# A nanobody against an Aquificae glutaredoxin family protein

The target is a glutaredoxin family protein from Aquificae, and the binder is a 125-residue nanobody (VHH).

Target sequence: MKEVKVISAVNCANCEALFQLVKDAVKNFGLNAKVEKVVDFKEVAKCGVLTTPILVVDGKVKHAGKPLPTLDQLKELIEE

Starting nanobody: AVQLQASGGGFVQPGGSLRLSCAASGFTSSILIMGWFRQAPGKEREFVSAINIRDDTTYYADSVKGRFTISRDNSKNTVYLQMNSLRAEDTATYYCAALVRVYDSYGLDGQQFYWGQGTQVTVSS

A model of the two together, with the target as the first chain:
């Protein structure tokens, strides 16, 4: 089971949009993944990236910032 | 126009101190977090320290804890990085950064980093 986190420093509409897109991708493609939204600058700083929102899959940063990934791109990012 | 103006870099011997300043201008109300990143030649830019503007929560990279202190002037949109006990490995260009709430054309908010020009810190015997 993949652990997927959507991380941002403060909550925002684009952060929520990525979270919903990730949930949609997991549902639409039947991915074996647990999805969590994390709003905490400490977690952003740990990722070592310069933009938000951040997509992390099993502890590895897969995407950061805009433009947000498409559903097909999210499938690939989550599956590796 | 939105600007982050960093100053206070320089040359210092090991064990010395420097104080960096970063003044924000052109931001009206949306700065969430201000802080510092650094980049040495041939290395990736790395996080150094940050402060949450609303609640003054501070953050430090492990490599600088106990040596660096971030603070701000509540009246001036300015953050400071006091760097003590400097070491050769602290040599880098230091960049001020601000995480800012922004809105798109549909009124949806997001977060965007703004970056200042770097200030050089050189620690050498």
């Amino acid at each position: 089971m993949k652990e997927v986190k959507v991380i941002s420093a403060v909550n925002c509409a684009n952060c929520e949009a990525l979270f919903q897109l990730v949930k949609d991708a997991v549902k639409n493609f039947g991915l074996n993944a647990k999805v969590e939204k994390v709003v905490d600058f400490k977690e952003v700083a740990k990722c070592g990236v310069l933009t938000t929102p951040i997509l992390v899959v099993d502890g590895k940063v897969k995407h950061a910032g805009k433009p947000l990934p498409t559903l097909d791109q999210l499938k690939e990012l989550i599956e590796e | 126009a939105v600007q982050l103006q960093a100053s206070g870099g320089g040359f210092v011997q090991p064990g010395g101190s420097l104080r960096l300043s970063c003044a924000a201008s052109g931001f009206t109300s949306s700065i969430l977090i201000m802080g510092w990143f650094r980049q040495a030649p041939g290395k990736e830019r790395e996080f150094v320290s940050a402060i949450n503007i609303r609640d003054d929560t501070t953050y430090y990279a492990d490599s600088v804890k106990g040596r660096f202190t971030i603070s701000r002037d509540n009246s001036k949109n300015t953050v400071y990085l006091q760097m003590n006990s400097l070491r050769a490995e602290d040599t880098a260009t230091y960049y001020c950064a601000a995480l800012v709430r922004v809105y798109d054309s549909y009124g949806l908010d997001g977060q965007q980093f703004y970056w200042g020009q770097g200030t050089q810190v050189t620690v050498s015997s």

Numbering runs sequentially along each chain and follows no antibody scheme. One part of the target site is largely polar: the stretch from Ser8 to Cys15, where a strand leads through a loop into a helix, together with loop residues Thr51, Thr52, Pro53 and Lys66. The other is more hydrophobic, with Val49 and Leu50 beside a helix bearing Phe41, Lys42, Val44 and Ala45.

At the outset, binder Ile33, Phe47, Ala50 and Tyr59 surround target Phe41, while CDR3 lies across the polar part. All structures and binding outcomes here are computational predictions, and none comes from an assay. Each mutant is built on the working design, the best so far, and compared with it.

## 1. Gly110→Ala and Gln111→Asp

After Gly110→Ala and Gln111→Asp in CDR3, predicted binding is worse than that of the starting design. Gly110 only grazes the target, whereas Gln111 hydrogen-bonds to target Thr52 and the backbone of Ala9 and Val10. A shorter aspartate might not reach these partners, but the mutant cannot be placed reliably, and neither substitution can be blamed alone. Both are dropped.

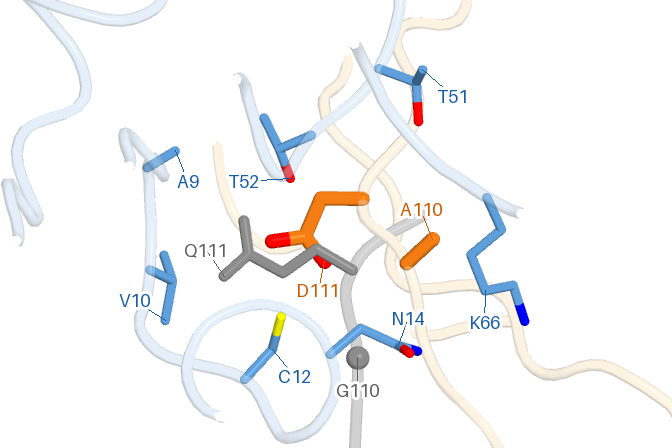
Gly110→Ala and Gln111→Asp, with old side chains gray and new ones orange, near target residues in blue, including Val10, Cys12 and Thr52. These views use one predicted model apiece and draw its polar contacts as dashes; the text follows the consensus of the predictions, so the two can differ.

## 2. Leu108→Asp

The Leu108→Asp mutant has a higher predicted affinity than the working design. This CDR3 residue still rests against target Ala13, and its backbone now hydrogen-bonds to target Asn14. Elsewhere, binder Leu99 meets target Phe41, and the binder's Gln111 backbone gains bonds to target Thr51 and Thr52. A polar residue may suit the start of this helix better than leucine does, letting the loop settle. Asp108 is carried forward.

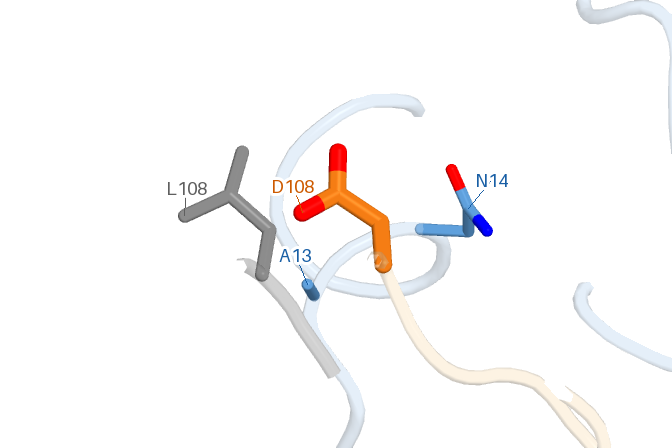
Leu108→Asp beside target Ala13 and Asn14.

## 3. Asp55→Ser and Gly110→Ser

With Asp55→Ser and Gly110→Ser, modelled recognition of the target improves over the working design. Position 55, in CDR2, makes no lasting contact in either form. Ser110 brushes target Cys12, Asn14 and Thr52 as glycine did, and now Pro53 too, while binder Gln112 gains a hydrogen bond to the target's Leu50 backbone. This mutant cannot separate the two substitutions, and both join the working design.

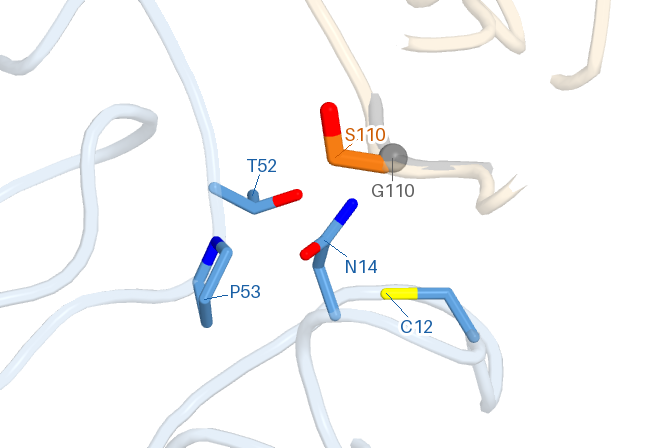
Gly110→Ser among target Cys12, Asn14, Thr52 and Pro53.

## 4. Thr28→Ile

The Thr28→Ile mutant is expected to bind about as tightly as the working design. Neither side chain engages the target steadily from this CDR1 position, so the added hydrophobic surface presumably has nothing to cover. Thr28 stays.

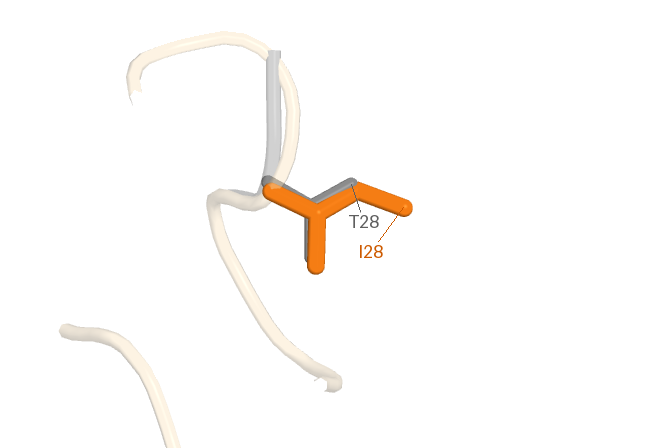
Thr28→Ile, with no target residue near enough to draw.

## 5. Tyr59→Leu and Ser110→Gly

Computed binding after Tyr59→Leu and Ser110→Gly is far worse than that of the working design. In CDR2, Tyr59 lies against target Phe41 and Lys42, but leucine reaches only Lys42, and the backbone of binder Tyr60 loses its bond to that lysine. Gly110 gives up the light touch on target Pro53. Either change could be responsible, and neither is kept.

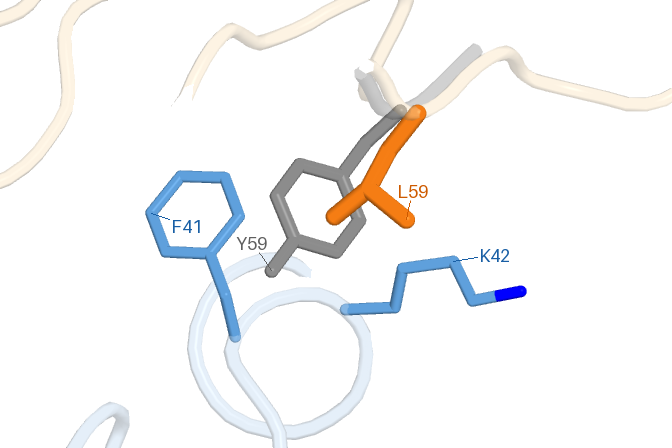
Tyr59→Leu beside target Phe41 and Lys42.

## 6. Ile33→Thr and Asp108→Ser

With Ile33→Thr and Asp108→Ser, predicted affinity is about the same as the working design's. Threonine preserves the CDR1 contact with target Phe41. Ser108 loses the packing against target Ala13 but keeps its backbone bond to Asn14, and binder Leu32 closes onto target Val10. Unless the effects cancel, position 108 seems not to need a charge. The working design is unchanged.

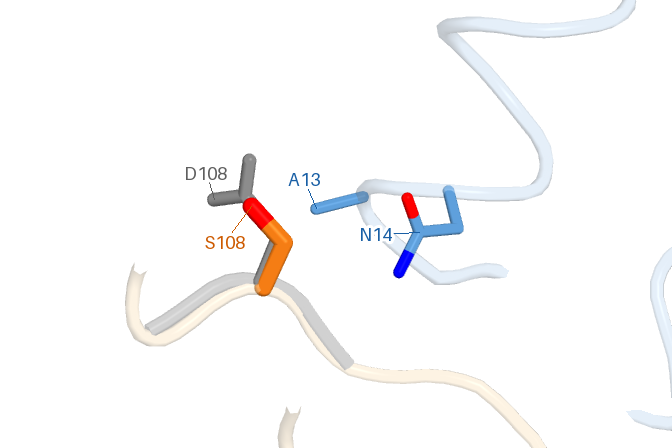
Asp108→Ser beside target Ala13 and Asn14.

## 7. Asp109→Ala

In the Asp109→Ala mutant, modelled recognition is far poorer than in the working design. Asp109 sits against target Cys12, bonding through its side chain to the target's Ala13 backbone and through its main chain to Asn14. A carboxylate suits the exposed amides at the start of a helix, so alanine probably removes a CDR3 anchor, though the mutant gives no dependable structure. Asp109 stays.

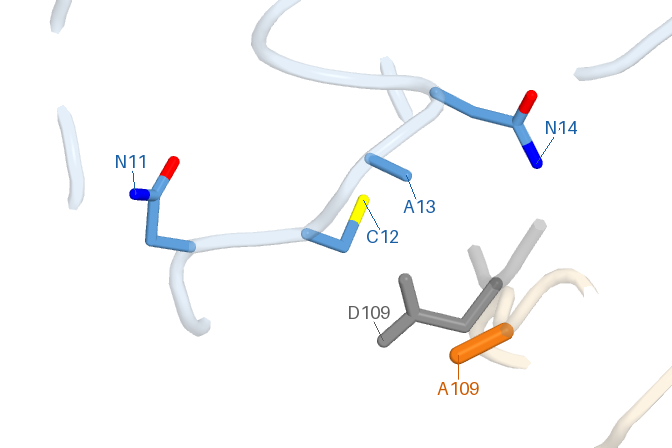
Asp109→Ala near target Asn11, Cys12, Ala13 and Asn14.

## 8. Ser29→Asp

The Ser29→Asp mutant is predicted to hold the target about as tightly as the working design. This CDR1 position has no persistent partner before or after, so the new charge is probably too remote to matter. It is not adopted.

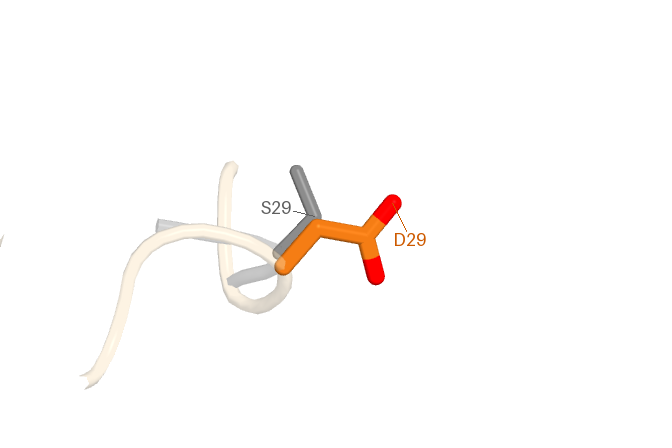
Ser29→Asp, with no target residue within drawing range.

## 9. Ser110→Ile and Gln111→His

After Ser110→Ile and Gln111→His, computed binding is far worse than that of the working design. Ile110 leans against target Lys66. His111 meets target Cys12 and retains main-chain bonds to Thr51 and Thr52, but lacks glutamine's side-chain bonds to target Ala9, Val10 and Thr52. Binder Asp108 and Gln112 also lose their hydrogen bonds to the target, suggesting that the added bulk displaces the loop. Both substitutions are discarded.

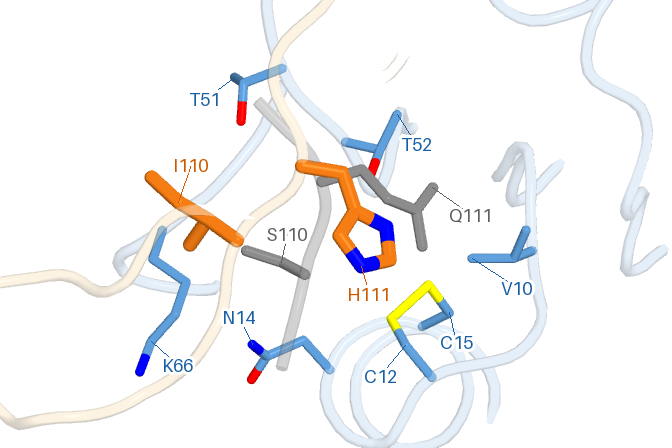
Ser110→Ile and Gln111→His near target Val10, Cys12, Thr52 and Lys66.

## 10. Gln111→Ala

The Gln111→Ala mutant's predicted affinity is far lower than the working design's. Its main chain still bonds to target Thr52, but the side-chain bonds to target Ala9, Val10 and Thr52 vanish, along with glutamine's packing. Binder Tyr60, Leu99 and Gln112 lose contacts too, although Leu32 gains one with target Val10. Glutamine appears to tie two target loops together, which a methyl group cannot do. Gln111 stays.

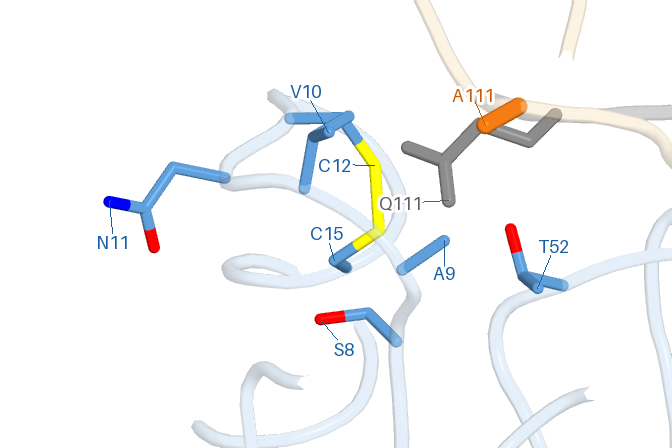
Gln111→Ala near target Ala9, Val10, Cys12 and Thr52.

## 11. Ala50→Phe

With Ala50→Phe, modelled recognition is far poorer than in the working design. The small CDR2 alanine fits against target Phe41, whereas the new ring lands on target Ala45. Binder Phe47 loses target Phe41, and binder Tyr60 loses its backbone bond to target Lys42. The ring probably crowds the space that receives the target's own phenylalanine, so Ala50 is retained.

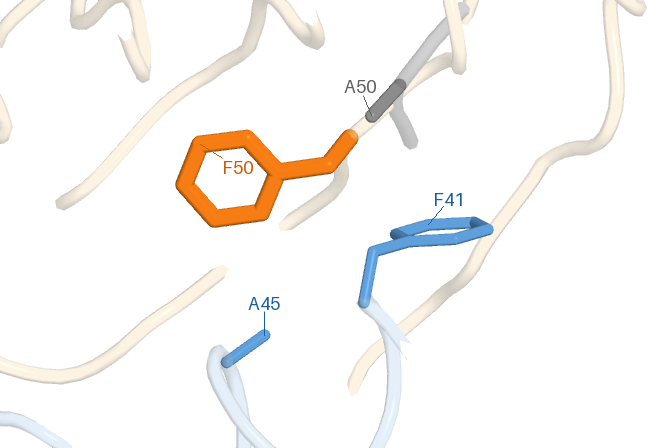
Ala50→Phe beside target Phe41 and Ala45.

## 12. Ser110→Gly

The Ser110→Gly mutant is expected to bind far less tightly than the working design. Only a glancing contact with target Pro53 disappears, which hardly explains so large an effect; glycine may leave CDR3 too flexible. This isolated reversal points to Ser110 as the useful change in mutant 3, and means that mutant 5 says little about Leu59. Ser110 stays.

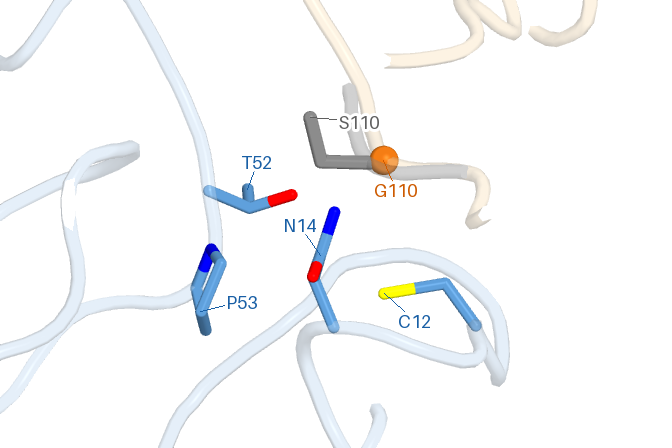
Ser110→Gly among target Cys12, Asn14, Thr52 and Pro53.

## 13. Gln112→Asp

Predicted binding after Gln112→Asp is far worse than that of the working design. This CDR3 residue trades a hydrogen bond to the target's Leu50 backbone for one to target Thr51, and binder Phe37 parts from target Ala45. Aspartate is shorter and cannot donate to a backbone carbonyl as glutamine can, which may explain the poor exchange. Gln112 is kept.

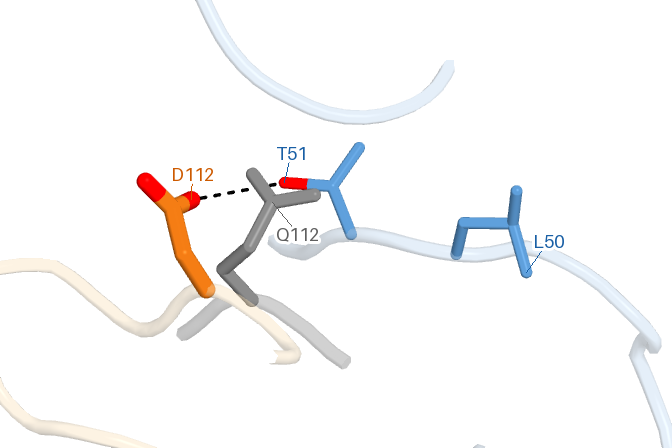
Gln112→Asp beside target Leu50 and Thr51.

## 14. Leu32→Ile

The Leu32→Ile mutant has a lower computed affinity than the working design. Leucine, in CDR1, only skims target Val10, while isoleucine makes fuller contact with it. The contacts therefore do not account for the decline, and Leu32 stays.

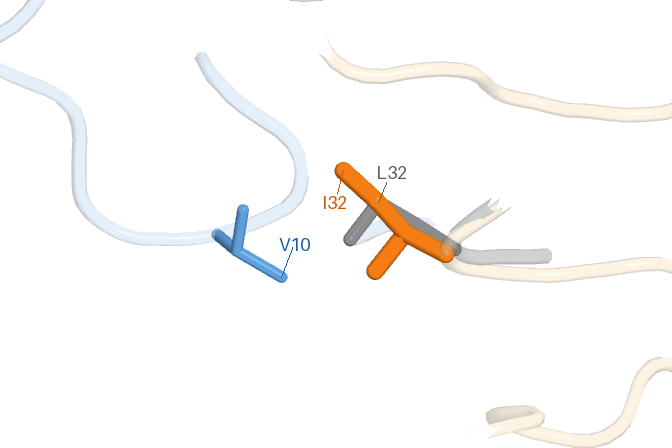
Leu32→Ile beside target Val10.

## 15. Asp104→Trp and Asp109→Met

With Asp104→Trp and Asp109→Met, predicted recognition is far poorer than in the working design. Asp104, in CDR3, forms a salt bridge with target Lys66 and a hydrogen bond to target Asn14, while Asp109 holds the start of the target helix. The mutant has no trustworthy placement. Given mutant 7, losing Asp109 could suffice, so the cost of Trp104 is unknown. Neither substitution is kept.

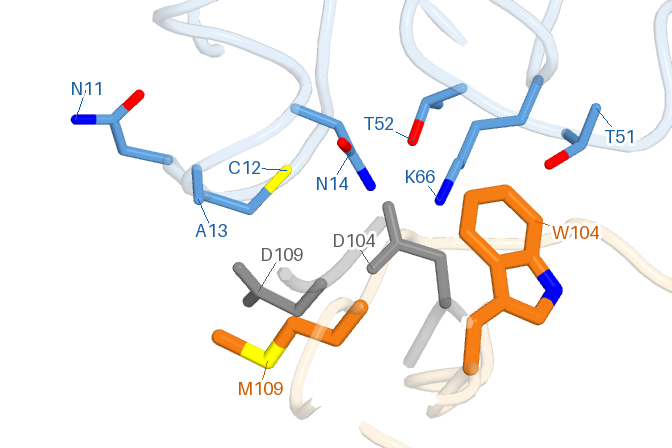
Asp104→Trp and Asp109→Met near target Cys12, Ala13, Asn14 and Lys66.

## 16. Asp104→Gly and Ser110→Pro

The mutant carrying Asp104→Gly and Ser110→Pro is predicted to bind far less tightly than the working design. No convincing complex emerges. Glycine cannot form the salt bridge to target Lys66, and proline may distort the loop where serine passes target Cys12 and Thr52. Their effects cannot be separated, and both are dropped.

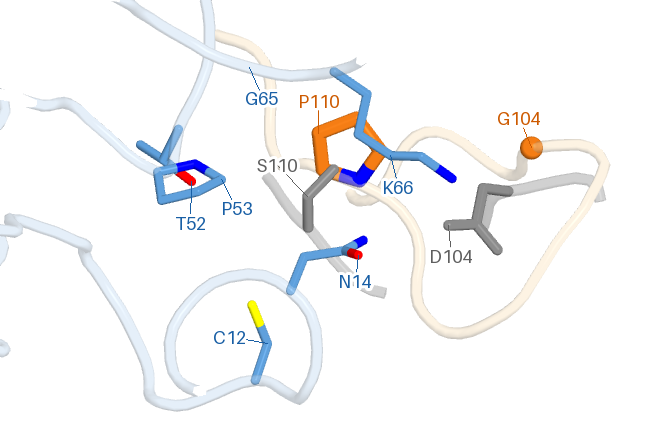
Asp104→Gly and Ser110→Pro near target Cys12, Asn14, Thr52 and Lys66.

## 17. Ser110→Gln

After Ser110→Gln, modelled binding is far worse than that of the working design. In place of serine's light contacts, glutamine extends to target Lys66, as isoleucine did. Binder Asp104 and Asp108 lose their hydrogen bonds to target Asn14, and binder Tyr60 its bond to target Lys42. Since glutamine is also polar, size is the likely problem. Ser110 remains.

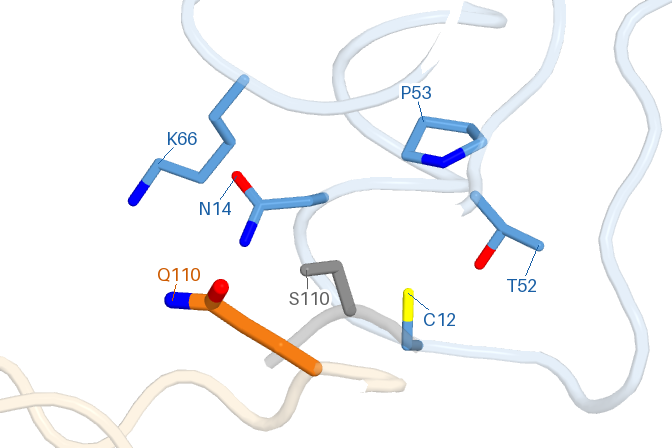
Ser110→Gln near target Asn14, Thr52, Pro53 and Lys66.

## 18. Asp109→Leu and Gln112→Tyr

With Asp109→Leu and Gln112→Tyr, expected affinity is far lower than the working design's. The original side chains bond to the target backbone at Ala13 and Leu50, respectively. Leucine resembles aspartate in shape but cannot make its side-chain bond. The modelled complex is too uncertain to show what tyrosine does, and both substitutions are set aside.

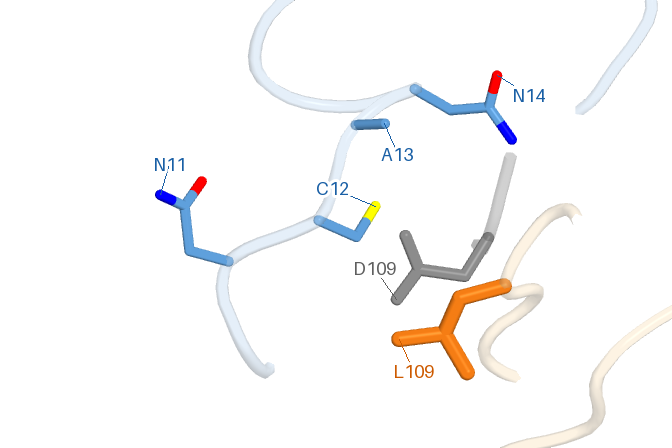
Asp109→Leu near target Asn11, Cys12, Ala13 and Asn14.

## 19. Asp108→Met and Gln111→Phe

In the mutant with Asp108→Met and Gln111→Phe, computed recognition is far poorer than in the working design. Met108 lies against target Ala13 and Asn14, and Phe111 against target Val10 and Cys12, but glutamine's side-chain hydrogen bonds are gone. Contacts also shift around target Phe41, Lys42 and Ala45. Hydrophobic packing seemingly cannot replace the polar network, although neither substitution is isolated here. Both are dropped.

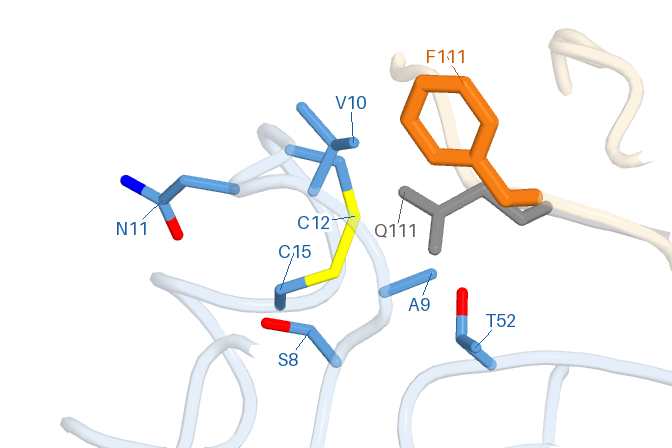
Gln111→Phe near target Ala9, Val10, Cys12 and Thr52.

## The resulting design

The best design overall is mutant 3, which carries Asp55→Ser, Leu108→Asp and Gly110→Ser. It is predicted to bind far better than the starting nanobody, and its interface is modelled with moderate confidence.

Final sequence: AVQLQASGGGFVQPGGSLRLSCAASGFTSSILIMGWFRQAPGKEREFVSAINIRSDTTYYADSVKGRFTISRDNSKNTVYLQMNSLRAEDTATYYCAALVRVYDSYGDDSQQFYWGQGTQVTVSS

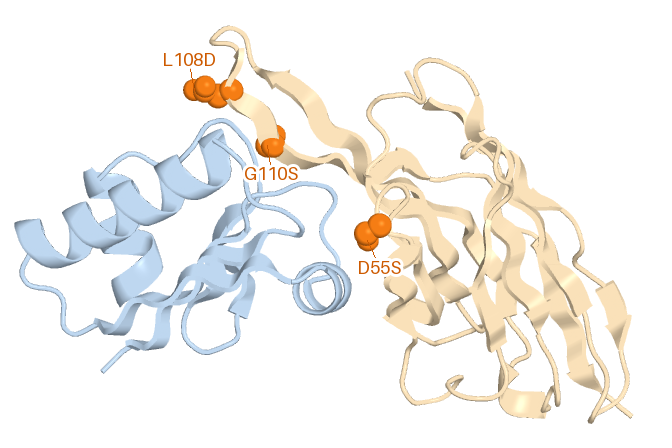
The whole final complex, with the target pale blue, the binder pale orange and the side chains that differ from the start as orange spheres.

## What this target wants from a binder

The predictions favor a polar CDR3 that hydrogen-bonds to the target's backbone. Binder Asp109 supplies a carboxylate at target Ala13, binder Gln111 a long amide linking target Ala9 and Val10 to Thr52, and binder Gln112 an amide for target Leu50. Position 110 does best with serine, and position 108 with a small polar residue: aspartate, or apparently serine. Binder Asp104 pairs with target Lys66, though its contribution is never tested alone.

Around target Phe41, the favored design offers a hydrophobic cradle of binder Ile33, Phe47, Tyr59, Leu99 and Phe113, with a small Ala50 leaving room for the ring.

The predictions argue against bulk at binder position 50, glycine or large residues at 110, isoleucine at 32, aspartate at 112, and hydrophobic replacements at 109 or 111. The substitutions tried at 28 and 29, which make no steady contact, bring no predicted gain.